Biochemist: A tyrosine stands out on one helix of our target, a bacterial class I SAM-dependent methyltransferase.

The target sequence is MSNYYETRYTPDPGRTKVWCAIVDYISKKYLKEPNTALDLGCGYGDFINNLKCPNKFAVDLNPDAANYLAPGIKFINSTADKLEAVESGSLDLIFSSNLLEHLDDNELERAAKEFHRVLKVGGLMITMQPNYYYAYREYFDDYTHKKVFSHQSLQDFFSANGFKTN

Our 66-residue minibinder starts as DDDDDLDIDDVEDLDDATVNRLVERLLEAMRSDDAGGSGRRRLRKFRNSPDPEIRLLARLFELVSQ

Modelled complex:
């Protein structure tokens, strides 16, 4: 089950160093000792493995992602809109990288309701997305991208669903 | 030419302060496009920049987008 990732992926030490710096930046700027955090679309665990947080969840559609997670991280093999394993009002942070642009409008709406449900009041949703202006026309032919987001359209979407941007 | 022309392969050899500074530049560039300012630059355009730090930033953004 896990051998596909083991034979093809060995973490680049430079990649790890970059992700540690990203986590440190986000932690210093936005977080004060978070108690519970979730990495949505966790992939190789680049973010969640390096976050200092006592209670960590990782969500991915690919069950093989569990093989890359540090010990103690609770893996959920699920979609972004189905977080029933996470208690309401329990999370300080949801982090997502390169995920939301793959959701259709209905999936994204359901996911935003789950984000609002599981986040504490004042909890944060942080997303990292490609810059959309130069990629906009190229993505129309990409079958894996269901919606092209600009930075402004993500802010509008989250604002309409009860979030504030920071 | 190696110290002035930073490569992705050299990132593991950089001290933490330098990596943190480069990552801060990357993340601020990714956030600044809604002000209509200079932070709207695309990684593909940056890969051929004559500035080695700009080339490294392009490679870092590519890395985190994978």

How does it sit?

Structural biologist: Every structure and binding outcome here is a prediction, with no measured affinity behind it. That tyrosine, target Tyr25, meets Glu24, Leu27 and Glu28 of the binder's first helix. The binder's opening loop runs past target Lys17, and its third helix covers target Val18 and Ile22. Each candidate is built on the best design so far, the incumbent, and compared with it.

Biochemist: Does N20W+V23F+D33S reduce binding?

Structural biologist: Yes, the predicted loss is large, with no reliable pose. In the first helix, Asn20 only grazes target Ala21, while Val23 nestles against target Ala21 and Ile22. Loop residue Asp33 has no steady partner. Two large rings may crowd this spot, though I cannot separate their effects.

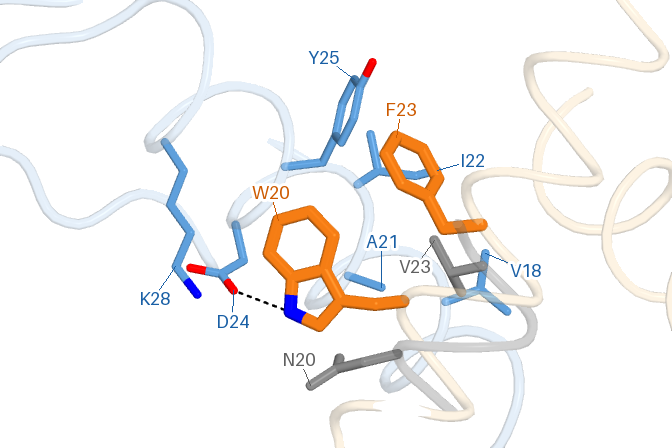
N20W and V23F near target Ala21, Ile22 and Tyr25, with old side chains gray, new ones orange and target residues blue. Only one of the repeated predictions is pictured each time, with dashes for its possible hydrogen bonds; some don't hold up in repeat predictions, and the text doesn't count them.

Biochemist: Does N20F+K45S+I54K+F61W make a better or a worse binder?

Structural biologist: A better one, as modelled, and the new incumbent. The pose shifts, and Phe20 lies against target Asp24, Tyr25 and Lys28, well beyond what asparagine touches. A ring suits both the tyrosine and the lysine's hydrocarbon stem. In the third helix, Trp61 meets target Met128, whereas phenylalanine meets target Pro130. Positions 45 and 54 make no steady contact either way, so the aromatics are the likelier contributors.

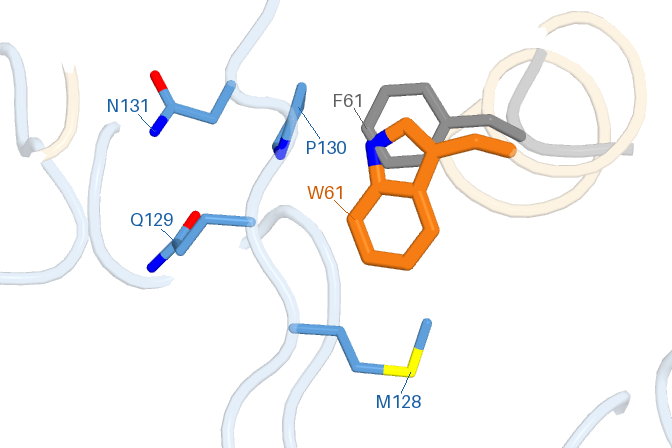
F61W beside target Met128 and Pro130.

Biochemist: Does the E12V+R44F+R47L variant bind less or more avidly?

Structural biologist: Less avidly, by prediction. Val12 keeps the loop's contacts with target Pro13 and Lys17. In the second helix, two unengaged arginines become hydrophobic: Phe44 reaches target Tyr30 and Leu124, and Leu47 reaches target Gln129, Asn131, Ser150 and His151. These contacts come with a shifted pose, apparently a less favorable one.

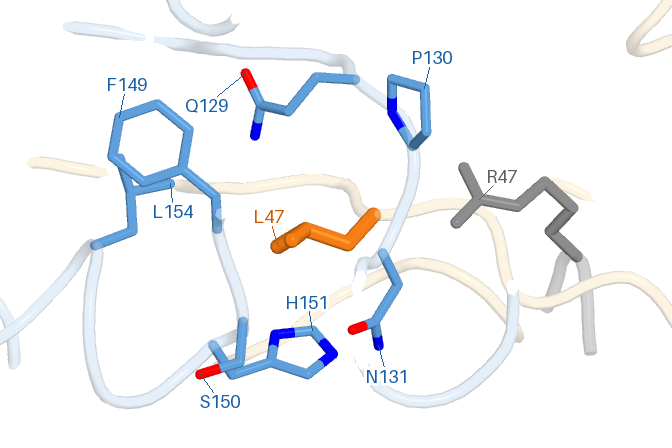
R47L near target Gln129, Asn131 and His151, with the old binder laid onto the new pose.

Biochemist: Suppose we swap in D10N+L14F+R40A. Is that an upgrade?

Structural biologist: Yes, a predicted upgrade, and all three carry forward. Second-helix Ala40 settles against target Asn131, which arginine only brushes, and binder Met30 gains target Tyr132. A short side chain may allow a closer approach, though nothing isolates it. In the loop, Asn10 stays unengaged and Phe14 keeps the backbone hydrogen bond to target Lys17.

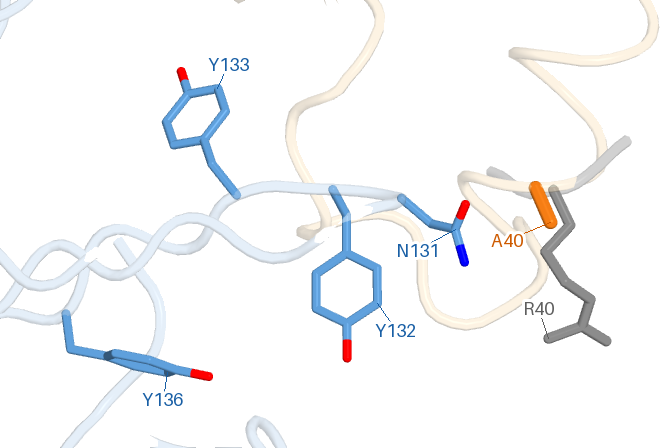
R40A beside target Asn131 and Tyr132.

Biochemist: Does D16N+L27Q+V64M+Q66L weaken binding?

Structural biologist: Yes, sharply in the prediction, and no dependable pose emerges. Leu27 normally rests against target Ile22, Tyr25 and Tyr133, and third-helix Val64 against target Val18, Trp19 and Ile22. A polar glutamine or a longer methionine could disturb that hydrophobic patch. Asp16 and Gln66 have only glancing contacts to lose.

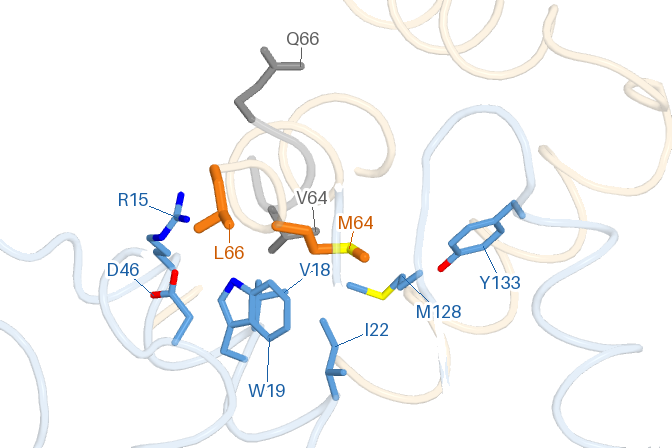
V64M and Q66L near target Arg15, Val18, Trp19 and Ile22.

Biochemist: Is the binder better or worse with D15P+S49D+W61F?

Structural biologist: Worse, as computed. Loop positions 15 and 49 make no steady contact before or after. In this incumbent, Trp61 covers target Met128, Pro130 and Tyr132 and hydrogen-bonds to that proline's backbone. Phenylalanine, smaller and lacking the ring NH, only skims the area. The pose shifts, and binder Phe20 leaves target Tyr25 and Lys28.

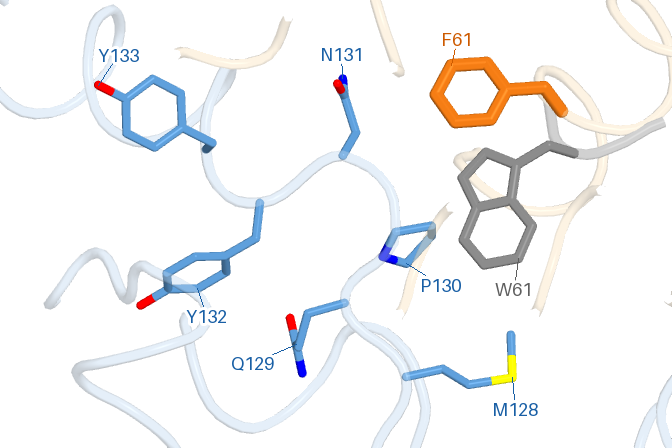
W61F near target Met128, Pro130 and Tyr132.

Biochemist: Would D13P+R31L+S32F bind less or more avidly?

Structural biologist: Far less avidly, the prediction says, with no trustworthy pose. Arg31, ending the first helix, hydrogen-bonds to target Tyr30 and the backbone of target Asn166, which leucine's side chain cannot do. Ser32 fits against target Tyr132 and Tyr134, where a ring may lack room. Asp13 hardly meets the target, but proline could constrain its loop.

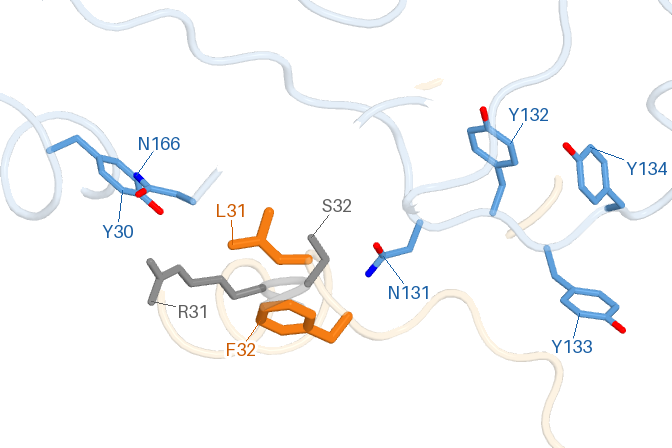
R31L and S32F near target Tyr30, Tyr132, Tyr134 and Asn166.

Biochemist: Would E12T+E28D+R31M be an upgrade?

Structural biologist: No, a large predicted downgrade. Thr12 loses the backbone hydrogen bond to target Lys17. Asp28 preserves glutamate's hydrogen bond to target Tyr25 and salt bridge with target Lys29, but Met31 forfeits arginine's hydrogen bonds, and the pose moves. Removing like-charge pairings, binder Glu12 with target Asp12 and binder Arg31 with target Lys29, evidently does not compensate.

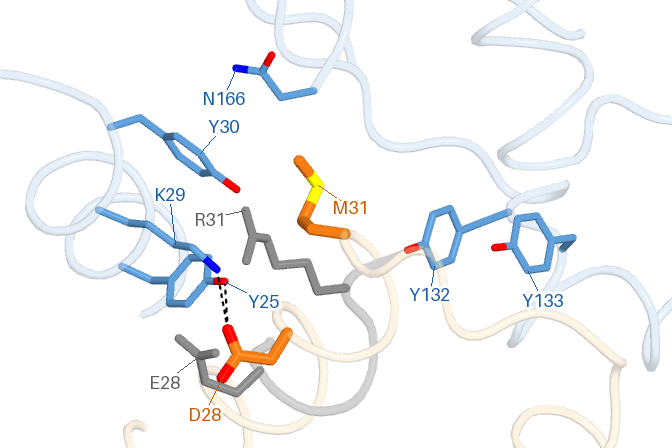
R31M and E28D near target Tyr25, Lys29 and Tyr30.

Biochemist: Does L27N+R31E+Q66Y reduce binding?

Structural biologist: Yes, heavily, as modelled, leaving no credible pose. Glu31 might seem to complement target Lys29, but it cannot donate arginine's hydrogen bonds, and Asn27 puts a polar group in leucine's hydrophobic seat. Terminal Gln66 has little contact to lose. Both position 27 and position 31 are suspects.

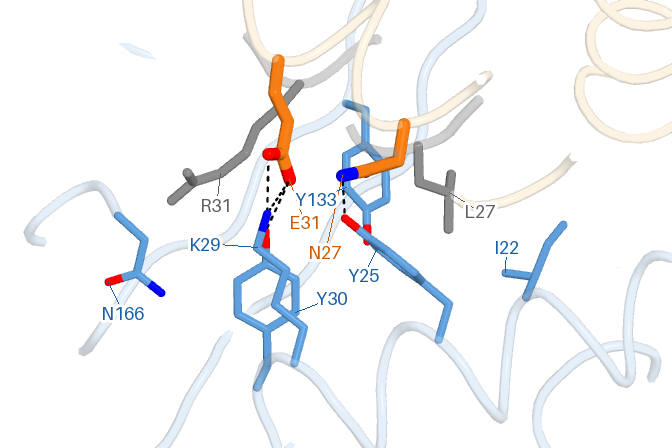
L27N and R31E near target Ile22, Tyr25, Lys29 and Tyr30.

Biochemist: Does F20Q+S32V+W61F give a better or a worse binder?

Structural biologist: The computed result is worse. Gln20 gives up the ring's packing around target Tyr25, Val32 loses serine's contacts with target Tyr132 through Tyr134, and Phe61 finds no steady partner. The pose shifts too. This again suggests tryptophan suits position 61, though the losses come together.

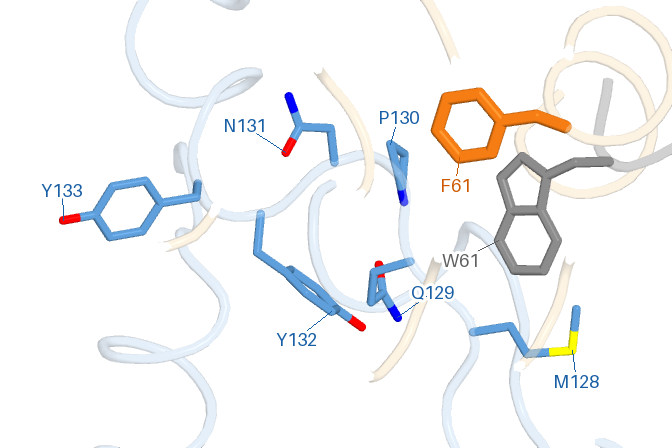
W61F near target Met128, Pro130 and Tyr132.

Biochemist: Is F14H+E28D+M30F a less or more avid binder?

Structural biologist: Less avid, in the prediction. His14 retains the bond to target Lys17, as expected of a backbone interaction. The shorter Asp28 still reaches target Tyr25, but this time loses the salt bridge with target Lys29. First-helix Phe30 keeps its backbone bond to target Tyr133, yet loses flexible methionine's packing against target Asn131 and Tyr132.

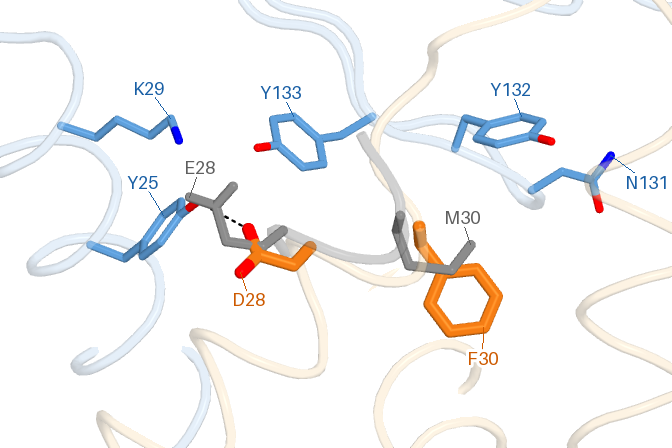
M30F and E28D near target Tyr25, Lys29, Asn131 and Tyr132.

Biochemist: Suppose we try V11S+F14Y+F20I+A40S. An upgrade?

Structural biologist: No, a steep downgrade, as computed. Ile20 merely grazes target Ala21, so hydrophobicity alone does not reproduce the ring's reach to target Tyr25. Ser40 loses alanine's packing on target Asn131. Position 11 stays marginal and Tyr14 keeps its backbone bond, but in the shifted pose binder Glu12 lets go of target Lys17.

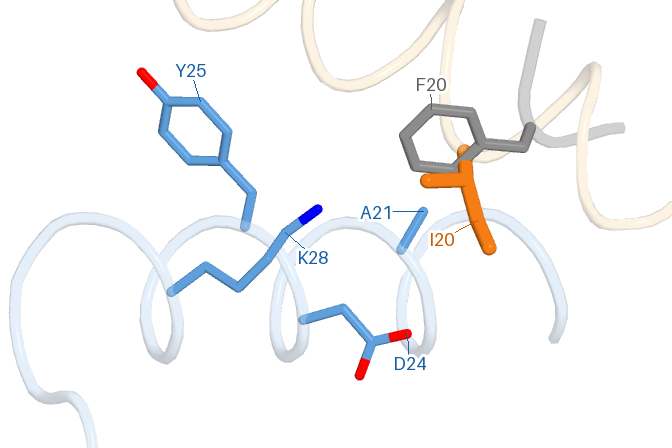
F20I near target Ala21, Asp24, Tyr25 and Lys28.

Biochemist: Does D16N+F20I+L43F lower binding?

Structural biologist: Yes, predicted binding falls. Ile20 again misses target Asp24, Tyr25 and Lys28. Asn16, like aspartate, only brushes target Lys17, and second-helix Phe43 loses leucine's faint touch on target Pro130 and Asn131. Binder Ser32 also detaches from target Tyr132 and Tyr133, so the loss extends beyond the substituted positions.

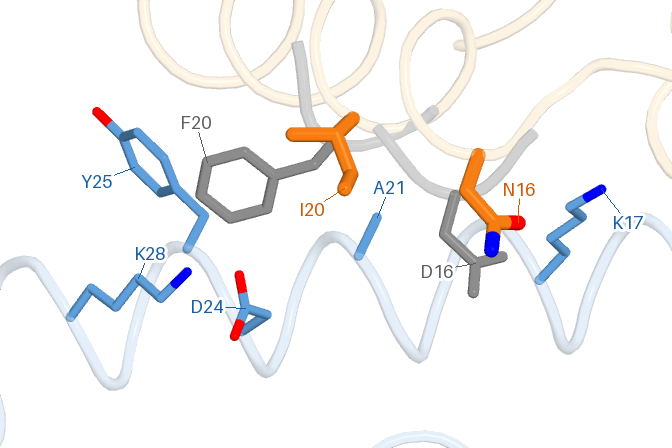
F20I and D16N near target Lys17, Ala21 and Tyr25.

Biochemist: Better or worse with V11L+F14Y+V23A+D33S?

Structural biologist: Worse, by prediction. Leu11 gains packing on target Gly14, Tyr14 holds its backbone bond, and Ser33 stays peripheral. Ala23 still meets target Ala21 and Ile22, though perhaps it fills the space less well than valine. The pose shifts, and binder Ser32 loses target Tyr132 through Tyr134. No single cause stands out.

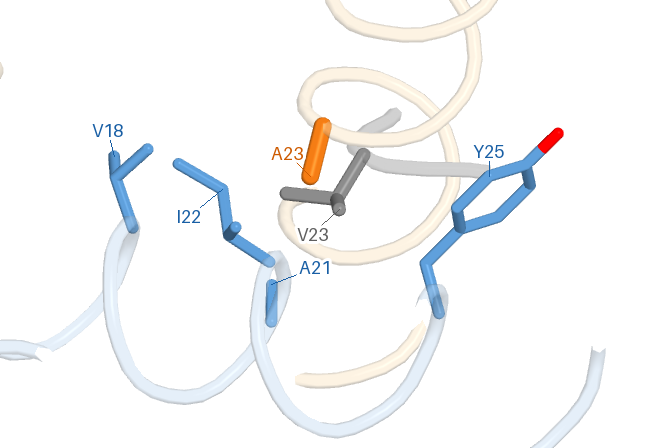
V23A beside target Ala21 and Ile22.

Biochemist: Does D3L+D15P+G39A bind less or more avidly?

Structural biologist: More avidly, as modelled, so it becomes the incumbent. The contacts explain little: Leu3 has no steady partner, Pro15 brushes target Lys17, and Ala39 grazes target Pro130 where glycine grazes target Asn131. Proline may steady the loop and alanine the second helix, although D15P also appears in a losing candidate. In the shifted pose, binder Asp16 forms a salt bridge with target Lys17 and Leu60 gains target Val18, while Leu27 loses target Ile22.

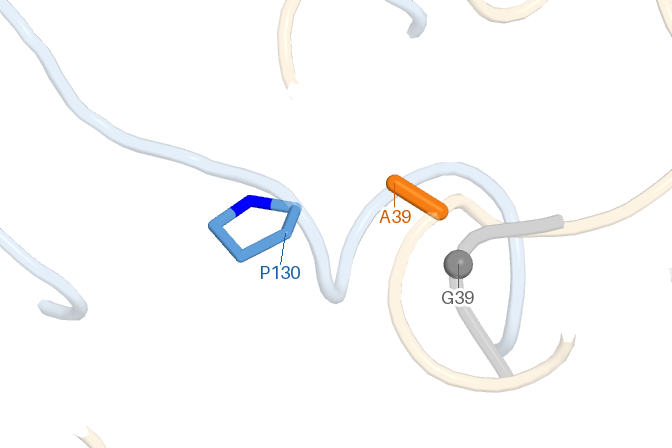
G39A near target Pro130, with the old binder laid onto the new pose.

Biochemist: Would swapping in F20S+S38D+A39G be an upgrade?

Structural biologist: No, more of a wash in the prediction, so the incumbent stays. Ser20 surrenders the packing around target Tyr25, and Gly39 loses a faint contact. However, loop residue Asp38 gains target Tyr134, binder Leu27 regains target Ile22, and Trp61 meets target Met128. Those gains may offset the missing ring, so Phe20 seems dispensable in this setting.

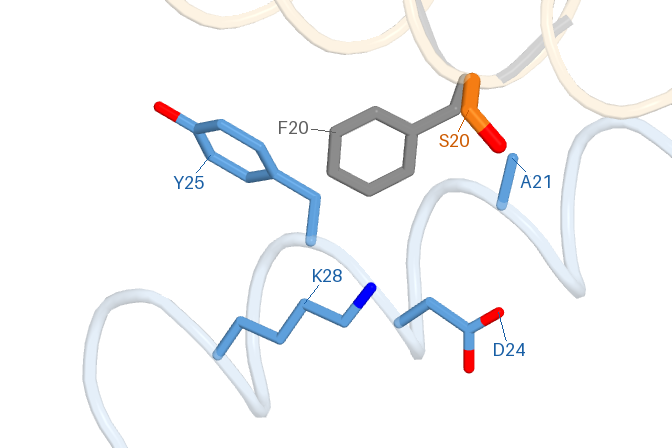
F20S near target Ala21, Asp24, Tyr25 and Lys28.

Biochemist: Which design comes out best overall?

Structural biologist: The one combining N20F+K45S+I54K+F61W, D10N+L14F+R40A and D3L+D15P+G39A. It has a confidently modelled interface and is predicted to bind far better than the start.

Its sequence is DDLDDLDIDNVEDFPDATVFRLVERLLEAMRSDDAGGSAARRLRSFRNSPDPEKRLLARLWELVSQ

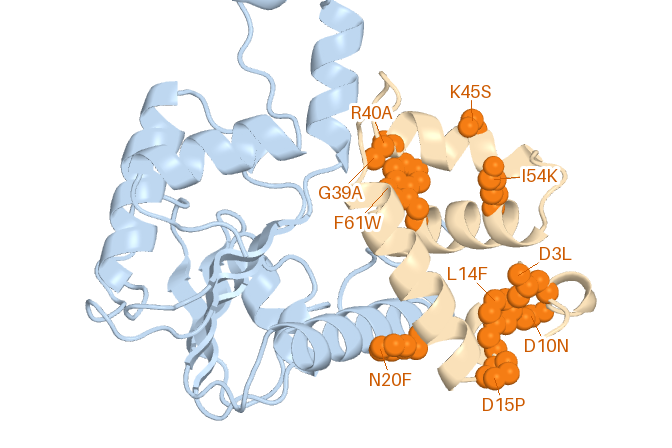
The whole final complex, with the target pale blue, the binder pale orange and side chains that differ from the start as orange spheres.

Biochemist: So what does this target want?

Structural biologist: The predictions favor hydrophobic cover for the target helix running from Val18 to Tyr25: binder Val23, Leu27, Leu60 and Val64, preferably with phenylalanine at 20. Around that patch, they favor backbone hydrogen bonds from binder positions 12 and 14 to target Lys17, and acidic side chains facing lysines, with Asp16 at target Lys17 and Glu28 at target Lys29. Near target Pro130 and Asn131, they favor binder Met30 and a small Ala40. Trp61 and Arg31 also look worth keeping, although the final pose shows neither the tryptophan's earlier contacts nor the arginine's hydrogen bonds.

They disfavor candidates with a polar residue at 27, a shorter acid at 28, a replacement for Arg31, bulkier residues at 32, or large rings at both 20 and 23. Since substitutions always come in groups, each preference remains an inference.